# Designing a nanobody against a DUF1311 protein

The target is a DUF1311 domain-containing protein from Comamonadaceae, and its sequence here may cover just one domain.

Target sequence: MNLQKFALFAWAAALGFPSLAQPACDARADAEVDAVTREFAARSPGKGTGPAQQVWAKELHEALQAVAQRHEACRKANTPAPTAAQTQRRDGCLDANRRQFDAMDKRYQGRTLSFQEQTQWRTEQQKLLDERNACTQQK

Starting nanobody: QVQLQESGGGLVQAGGSLRLSCVASGRISGRFSMVWFRQAPGKERKFVAAIAGGTTFYAESVKGRFTISRDNAKNTVHLQMNSLKPEDTAVYYCHSFNYYTNEEYWGKGTQVTVSS

Structure prediction before any mutation:
Amino acid sequence: MNLQKFALFAWAAALGFPSLAQPACDARADAEVDAVTREFAARSPGKGTGPAQQVWAKELHEALQAVAQRHEACRKANTPAPTAAQTQRRDGCLDANRRQFDAMDKRYQGRTLSFQEQTQWRTEQQKLLDERNACTQQK
Amino acid sequence: QVQLQESGGGLVQAGGSLRLSCVASGRISGRFSMVWFRQAPGKERKFVAAIAGGTTFYAESVKGRFTISRDNAKNTVHLQMNSLKPEDTAVYYCHSFNYYTNEEYWGKGTQVTVSS
């Protein structure tokens, strides 16, 4: 449980995030939010009616959505497609990994495994899965 | 995936205090705004307080009585409500918008009831 829990949390933290190659896009969005909040502070909700306060809040949300849209465009423009060399390295890594899986499968095919051999099989399988995942996370 | 959960509502006498919390679970990365709204039965949802870019905002009806704050380490936003009045009775909702991911989330709401 603890190892799986740690692995799941580490996996989730490493996956599903925007590209780490975007610090300039992040800094731009932060500066734009600072400008938006200064503008909206100058036009604070104040003593206006309830509908006026709702319009102010809706407009703030819409301004922040515009920042998010520009951030997304910035991120897309600054996320390069993989080069042919990067693709070839990834594909070669995956092919080598597949061959190692095939070799492992042959060593255990059709056998009744001892407890030690089952442990060895699980350990080897996990190592190959980890190596496969590393192929897709190349630098 | 982000989930928002409000807590801290309840029944309180006029003049009393409550502290609402909005806890975001899951992965919250980047920068986000947090807004408290409230809604009484049969009425429009109304702005109460917001925090965005380090700046706080308040509806005039709660200014001086309510304080919004953020604890980024705990992914939590609080609304400290002092000097409560019967007209503060409502369901209070937290709303989050992440301007890095263009995602918005609403909490399920927490009931605040202020008796005279």
């Amino acid at each position: 449980m603890n190892l799986q829990k740690f692995a799941l949390f580490a996996w989730a933290a490493a996956l599903g995030f925007p590209s780490l190659a975007q610090p300039a896009c992040d800094a731009r969005a932060d500066a734009e939010v600072d400008a938006v909040t200064r503008e909206f502070a100058a036009r604070s909700p104040g003593k206006g009616t309830g509908p006026a306060q709702q319009v102010w809040a809706k407009e703030l949300h819409e301004a922040l959505q515009a920042v998010a849209q520009r951030h997304e465009a910035c991120r897309k423009a600054n996320t390069p497609a993989p080069t042919a060399a990067q693709t070839q390295r990834r594909d070669g890594c995956l092919d080598a990994n597949r061959r190692q899986f095939d070799a492992m499968d042959k060593r255990y095919q059709g056998r009744t495994l001892s407890f030690q051999e089952q442990t060895q099989w699980r350990t080897e399988q996990q190592k190959l899965l980890d190596e496969r995942n590393a192929c897709t996370q190349q630098k | 995936q982000v989930q928002l959960q409000e807590s801290g509502g309840g029944l309180v006498q006029a003049g009393g205090s409550l502290r609402l919390s909005c806890v975001a679970s899951g992965r919250i990365s980047g920068r986000f705004s947090m807004v408290w709204f409230r809604q009484a039965p049969g009425k429009e949802r109304k702005f109460v307080a917001a925090i965005a870019g380090g700046t706080t905002f308040y509806a005039e009806s709660v200014k001086g009585r309510f304080t919004i704050s953020r604890d980024n380490a705990k992914n939590t936003v609080h609304l400290q409500m002092n000097s409560l009045k019967p007209e503060d009775t409502a369901v209070y909702y937290c709303h989050s918008f992440n301007y890095y991911t263009n995602e918005e989330y609403w909490g399920k709401g927490t009931q605040v009831t202020v008796s005279s």

The site is mostly helical, with an acidic stretch at target Asp26, Asp30 and Asp34, a largely nonpolar surface that includes Phe40, Trp56, Leu60 and Leu64, and scattered residues from Phe115 to Gln137. Numbering runs sequentially along each chain and follows no antibody scheme. All structures and binding outcomes here are computed predictions, and none comes from an assay.

## The acidic stretch and its surroundings

What happens when binder Gly53, in CDR2, changes to Arg?

The substitution is predicted to be advantageous. Glycine only grazes target Val33 and Asp34, whereas arginine lies against Val33 and forms salt bridges with Asp30 and Asp34, so its length and positive charge probably suit this patch. The pose shifts, bringing binder Phe57 against target Phe40. This candidate becomes the best design so far.

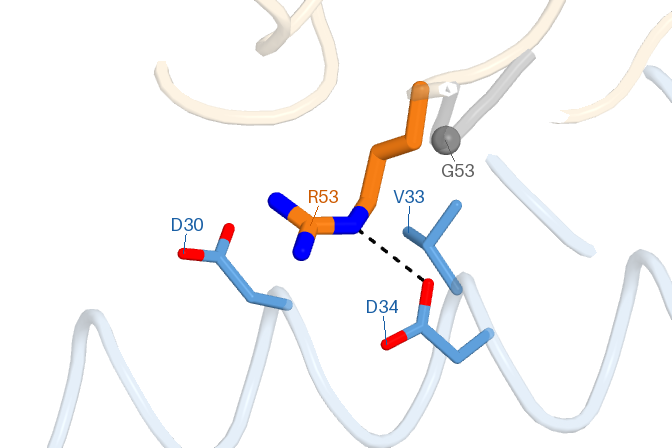
Gly53 to Arg is shown with the old side chain gray, the new one orange, and target Asp30, Val33 and Asp34 blue. These views use one predicted model apiece and draw its polar contacts as dashes; a bond that most other predictions lack is treated as absent in the text.

How does the binder fare with Arg31 to Gln and Tyr105 to Ile together?

The pair is predicted to be damaging and is dropped. Arg31 in CDR1 loses its salt bridge to target Asp30, and Tyr105 in CDR3 its contact with target Trp121. Neither replacement holds a lasting contact in the shifted pose, and either loss could be responsible.

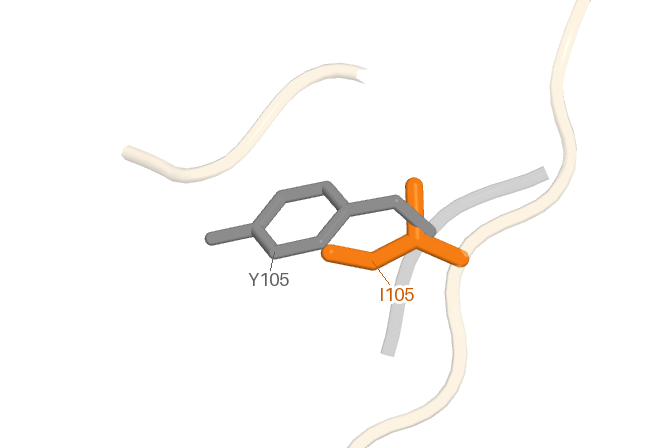
Tyr105 to Ile is shown with no target residue near enough to draw.

What about binder Tyr99 to Phe, in CDR3?

This is predicted to be severely damaging, so tyrosine stays. It touches target Ala29 and Val33 and hydrogen bonds to Asp30, while the phenylalanine candidate cannot be placed reliably. Only a hydroxyl is removed, which suggests that the hydrogen bond matters.

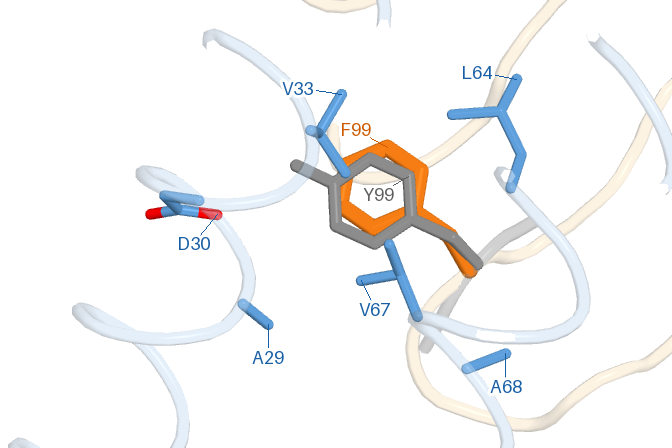
Tyr99 to Phe appears among target Ala29, Asp30, Val33, Leu64, Val67 and Ala68.

What follows from changing binder Arg53 to Asn?

The predicted effect is damaging, and arginine is kept. Asparagine still meets target Val33 and hydrogen bonds to Asp34, but the salt bridges to Asp30 and Asp34 disappear. As the pose shifts, binder Tyr99 also loses its bond to target Asp30. A short, neutral side chain seems a poorer match here.

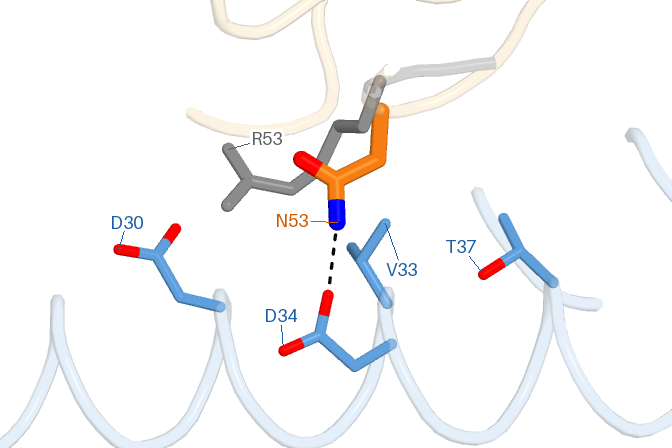
Arg53 to Asn is drawn beside target Asp30, Val33, Asp34 and Thr37.

## The CDRs across neighboring helices

How does binder Phe97 to Leu, in CDR3, turn out?

Leucine is predicted to be damaging and is not adopted. The phenyl ring spans target His61, Leu64, Gln65 and Ala68, of which leucine reaches only Leu64 and Gln65. Contacts gained elsewhere apparently do not make up for the narrower coverage.

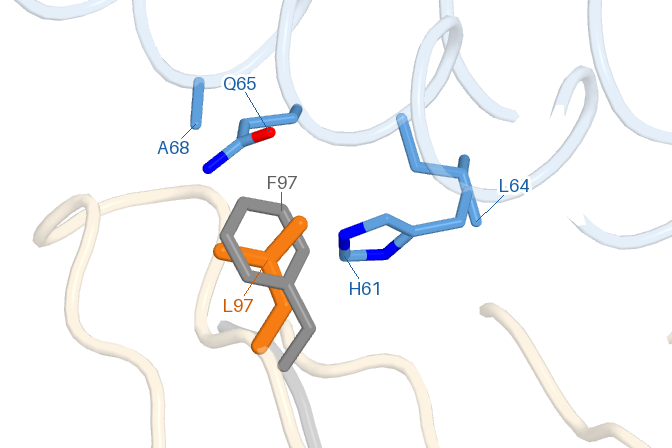
Phe97 to Leu faces target His61, Leu64, Gln65 and Ala68.

What if binder Arg31 to Asn is combined with Tyr99 to Trp?

Together they are predicted to be advantageous, and both join Arg53 in the best design so far. Asn31 gives up the salt bridge and merely brushes target Asp30. Trp99 hydrogen bonds to Asp30 and touches Val33 as tyrosine does, but exchanges target Ala29 for Val67 and Ala68. The pose also shifts, bringing the binder framework against target Gln118 and Arg122. A larger ring that still donates a hydrogen bond is a plausible benefit, although neither substitution is tested alone.

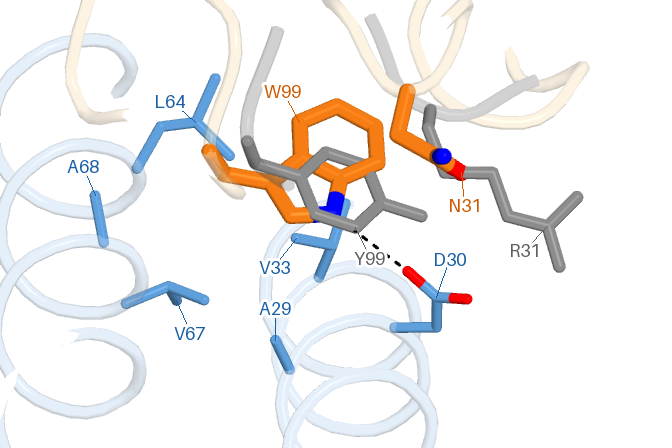
Tyr99 to Trp and Arg31 to Asn appear with target Ala29, Asp30, Val33, Leu64, Val67 and Ala68.

Where do binder Arg53 to His and Phe97 to Tyr lead?

This candidate is predicted to be highly damaging and is set aside. No dependable pose emerges to compare with the arginine's salt bridges or the ring's contacts around target Leu64. Histidine is shorter and mostly uncharged, and tyrosine adds a hydroxyl, but their effects cannot be separated.

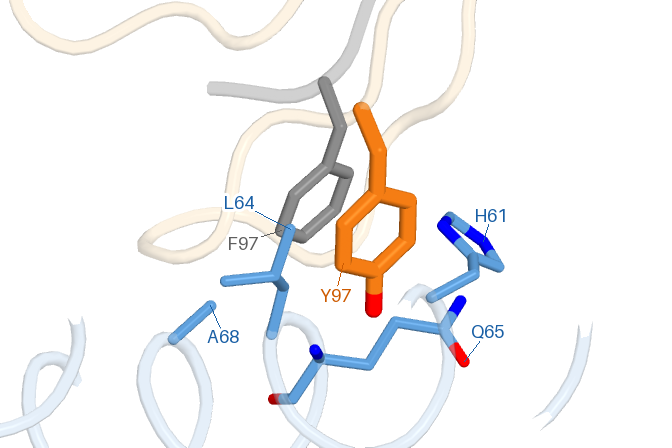
Phe97 to Tyr is overlaid on the earlier pose beside target His61, Leu64, Gln65 and Ala68.

And binder Thr55 to Tyr with Tyr100 to His?

The prediction is strongly damaging, so neither is retained. In the best design so far, Thr55 in CDR2 rests on target Thr37, while Tyr100 in CDR3 touches target Asp26 and hydrogen bonds to Asp30 and, through a backbone contact, His71. The candidate's placement is too uncertain to show which substitution is at fault.

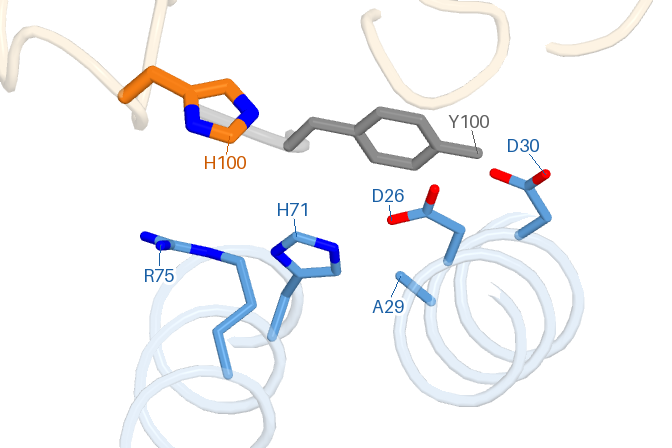
Tyr100 to His is overlaid on the earlier pose near target Asp26, Ala29, Asp30, His71 and Arg75.

## The nonpolar surface

What does binder Phe97 to Asp do?

It is predicted to be severely damaging, and phenylalanine remains. The ring's contacts from target His61 to Ala68 give way to a complex with no trustworthy arrangement. Burying a small, charged group beside target Leu64 is probably costly.

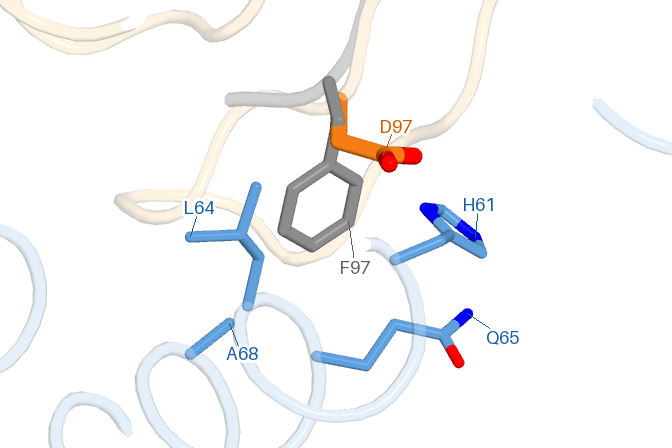
Phe97 to Asp is superimposed on the earlier pose with target His61, Leu64, Gln65 and Ala68.

What is the effect of binder Phe57 to Ser, in CDR2?

Serine is predicted to be very damaging and is discarded. Phenylalanine covers target Thr37, Phe40, Ala41 and Trp56, but serine retains only Trp56, and some contacts elsewhere lapse too. This patch appears to need a large hydrophobic partner.

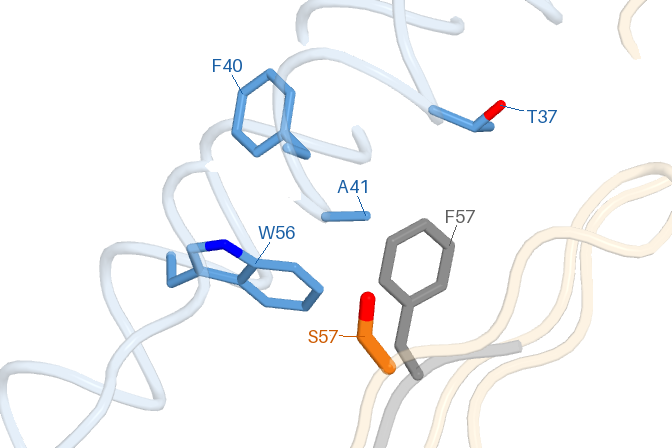
Phe57 to Ser is shown against target Thr37, Phe40, Ala41 and Trp56.

How about binder Ala52 to Ile, also in CDR2?

The change is predicted to be advantageous and enters the best design so far. Alanine scarcely reaches target Thr37, while isoleucine sits against both Thr37 and Leu60. Filling this space with a branched nonpolar side chain seems to outweigh losses elsewhere, including the hydrogen bond from binder Glu104 to target His61.

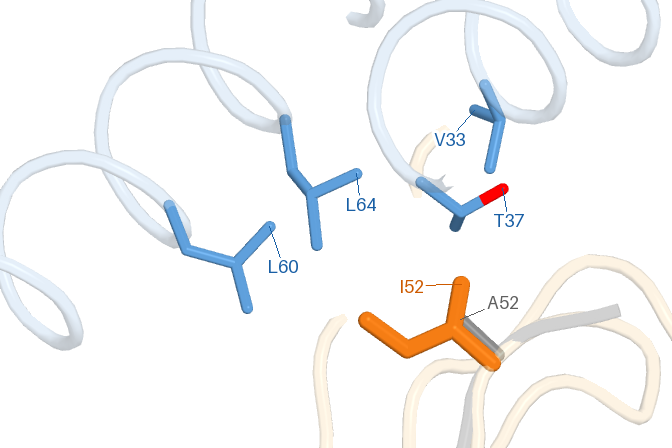
Ala52 to Ile lies near target Val33, Thr37, Leu60 and Leu64.

What comes of binder Phe97 to Ser?

A damaging effect is predicted, so the ring stays. Of its contacts with target His61, Leu64, Gln65 and Ala68, only a faint touch on Leu64 survives, and the pose shifts. As with leucine, lost coverage of the helix is a likely cause.

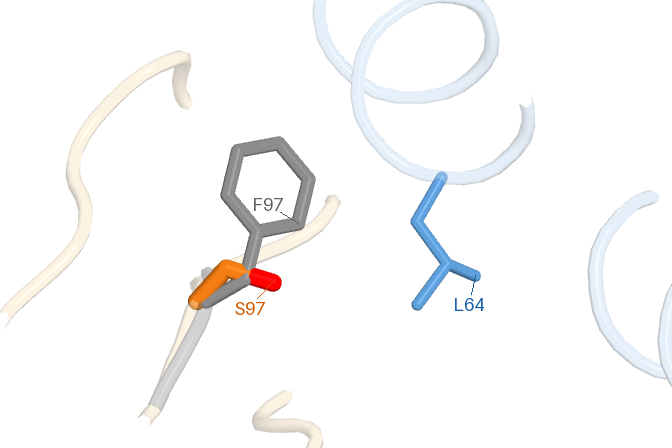
Phe97 to Ser is drawn next to target Leu64.

## CDR3 and the polar contacts

What happens with binder Tyr100 to Phe?

The substitution is predicted to be severely damaging and is not kept. The pose shifts, and phenylalanine maintains none of tyrosine's contacts with target Asp26, Asp30 and His71. The hydroxyl, probably through its bond to Asp30, appears to hold this ring in place.

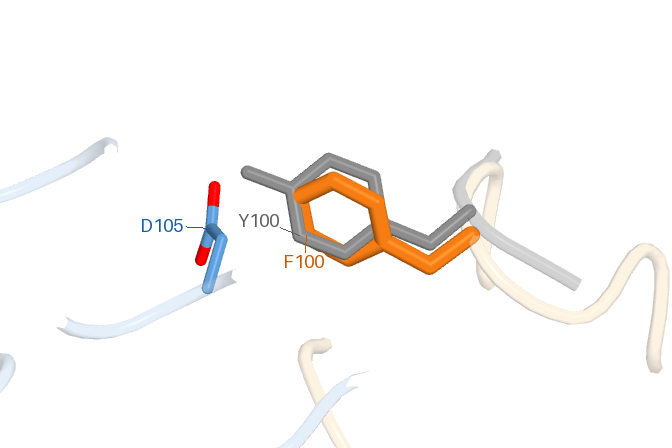
Tyr100 to Phe is shown with target Asp105.

How do binder Ser33 to Asp and Glu104 to Ile fare together?

They are predicted to be highly damaging, and both are dropped. The nanobody adopts a different pose: its CDR1 residue 33 moves from a light touch on target Leu64 to His61, and its CDR3 residue 104 from target His61 to Gln54 and Lys58. These contacts do not reveal which substitution drives the rearrangement.

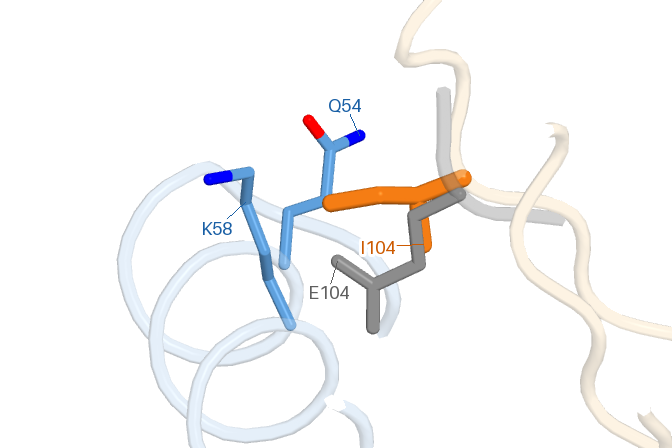
Glu104 to Ile appears beside target Gln54 and Lys58.

What if binder Trp99 changes to Asn?

Asparagine is predicted to be strongly damaging, so tryptophan is retained. The bond to target Asp30 and the contacts with Val33, Val67 and Ala68 are replaced by a hydrogen bond to Gln65 in a different pose. A donor alone seems insufficient without the reach and surface of a ring.

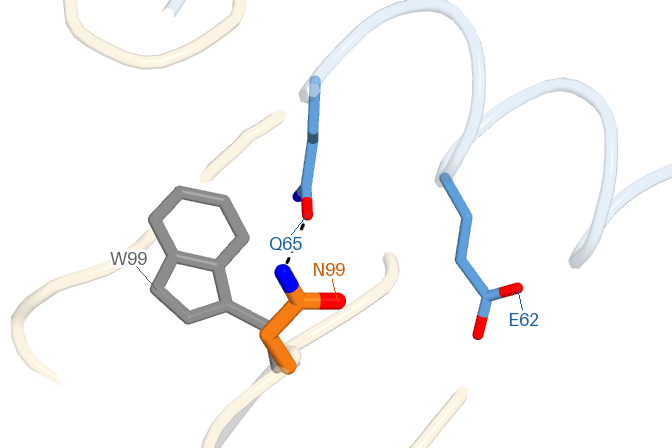
Trp99 to Asn is drawn with target Glu62 and Gln65.

What does reversing a binder charge, Glu103 to Lys, bring?

It is predicted to be tolerated, with essentially no change, and the best design so far keeps glutamate. Glutamate touches target Asn133 and hydrogen bonds to Gln137, while lysine finds no stable partner. Those contacts therefore seem to contribute little.

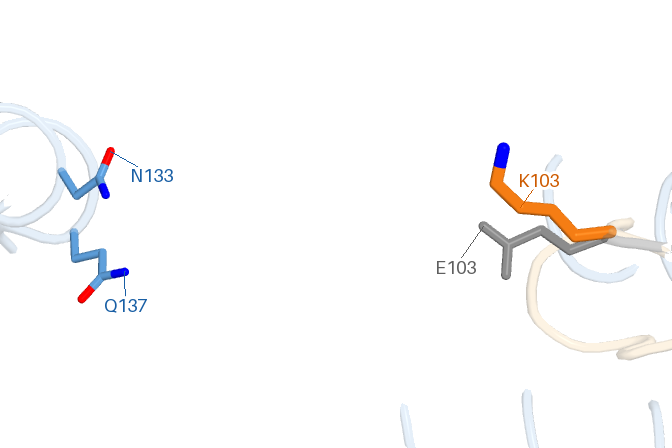
Glu103 to Lys is shown near target Asn133 and Gln137.

## The whole interface

The best design overall carries Arg31 to Asn, Ala52 to Ile, Gly53 to Arg and Tyr99 to Trp. Its predicted binding is far better than that of the starting nanobody, and its interface is modelled with confidence.

Final nanobody: QVQLQESGGGLVQAGGSLRLSCVASGRISGNFSMVWFRQAPGKERKFVAAIIRGTTFYAESVKGRFTISRDNAKNTVHLQMNSLKPEDTAVYYCHSFNWYTNEEYWGKGTQVTVSS

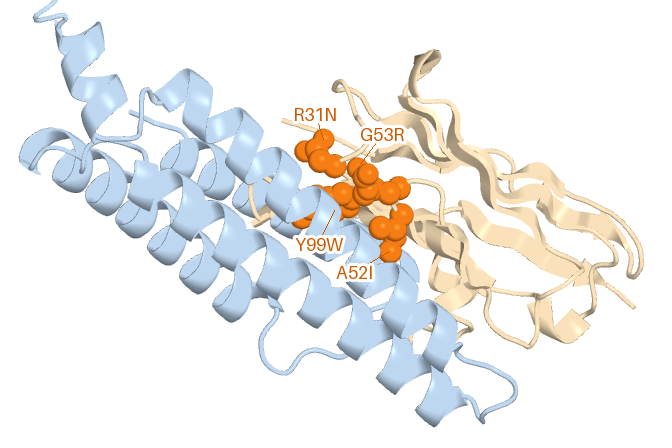
The final complex shows the target in pale blue, the binder in pale orange, and side chains that differ from the start as orange spheres.

The predictions favor a binder that meets target Asp30 and Asp34 with a long, positive side chain at position 53, and offers Asp30 aromatic hydrogen bond donors, Trp at 99 and Tyr at 100. On the nonpolar surface, they favor Ile at binder position 52 and Phe at 57 and 97. The salt bridge from binder position 31 appears dispensable, at least alongside Trp99, and position 103 accepts either charge.

They argue against a short, neutral residue at binder position 53, a ring without a donor at 99 or 100, a small polar residue at 57, 97 or 99, and especially a negative charge at 97, where even leucine falls short of phenylalanine.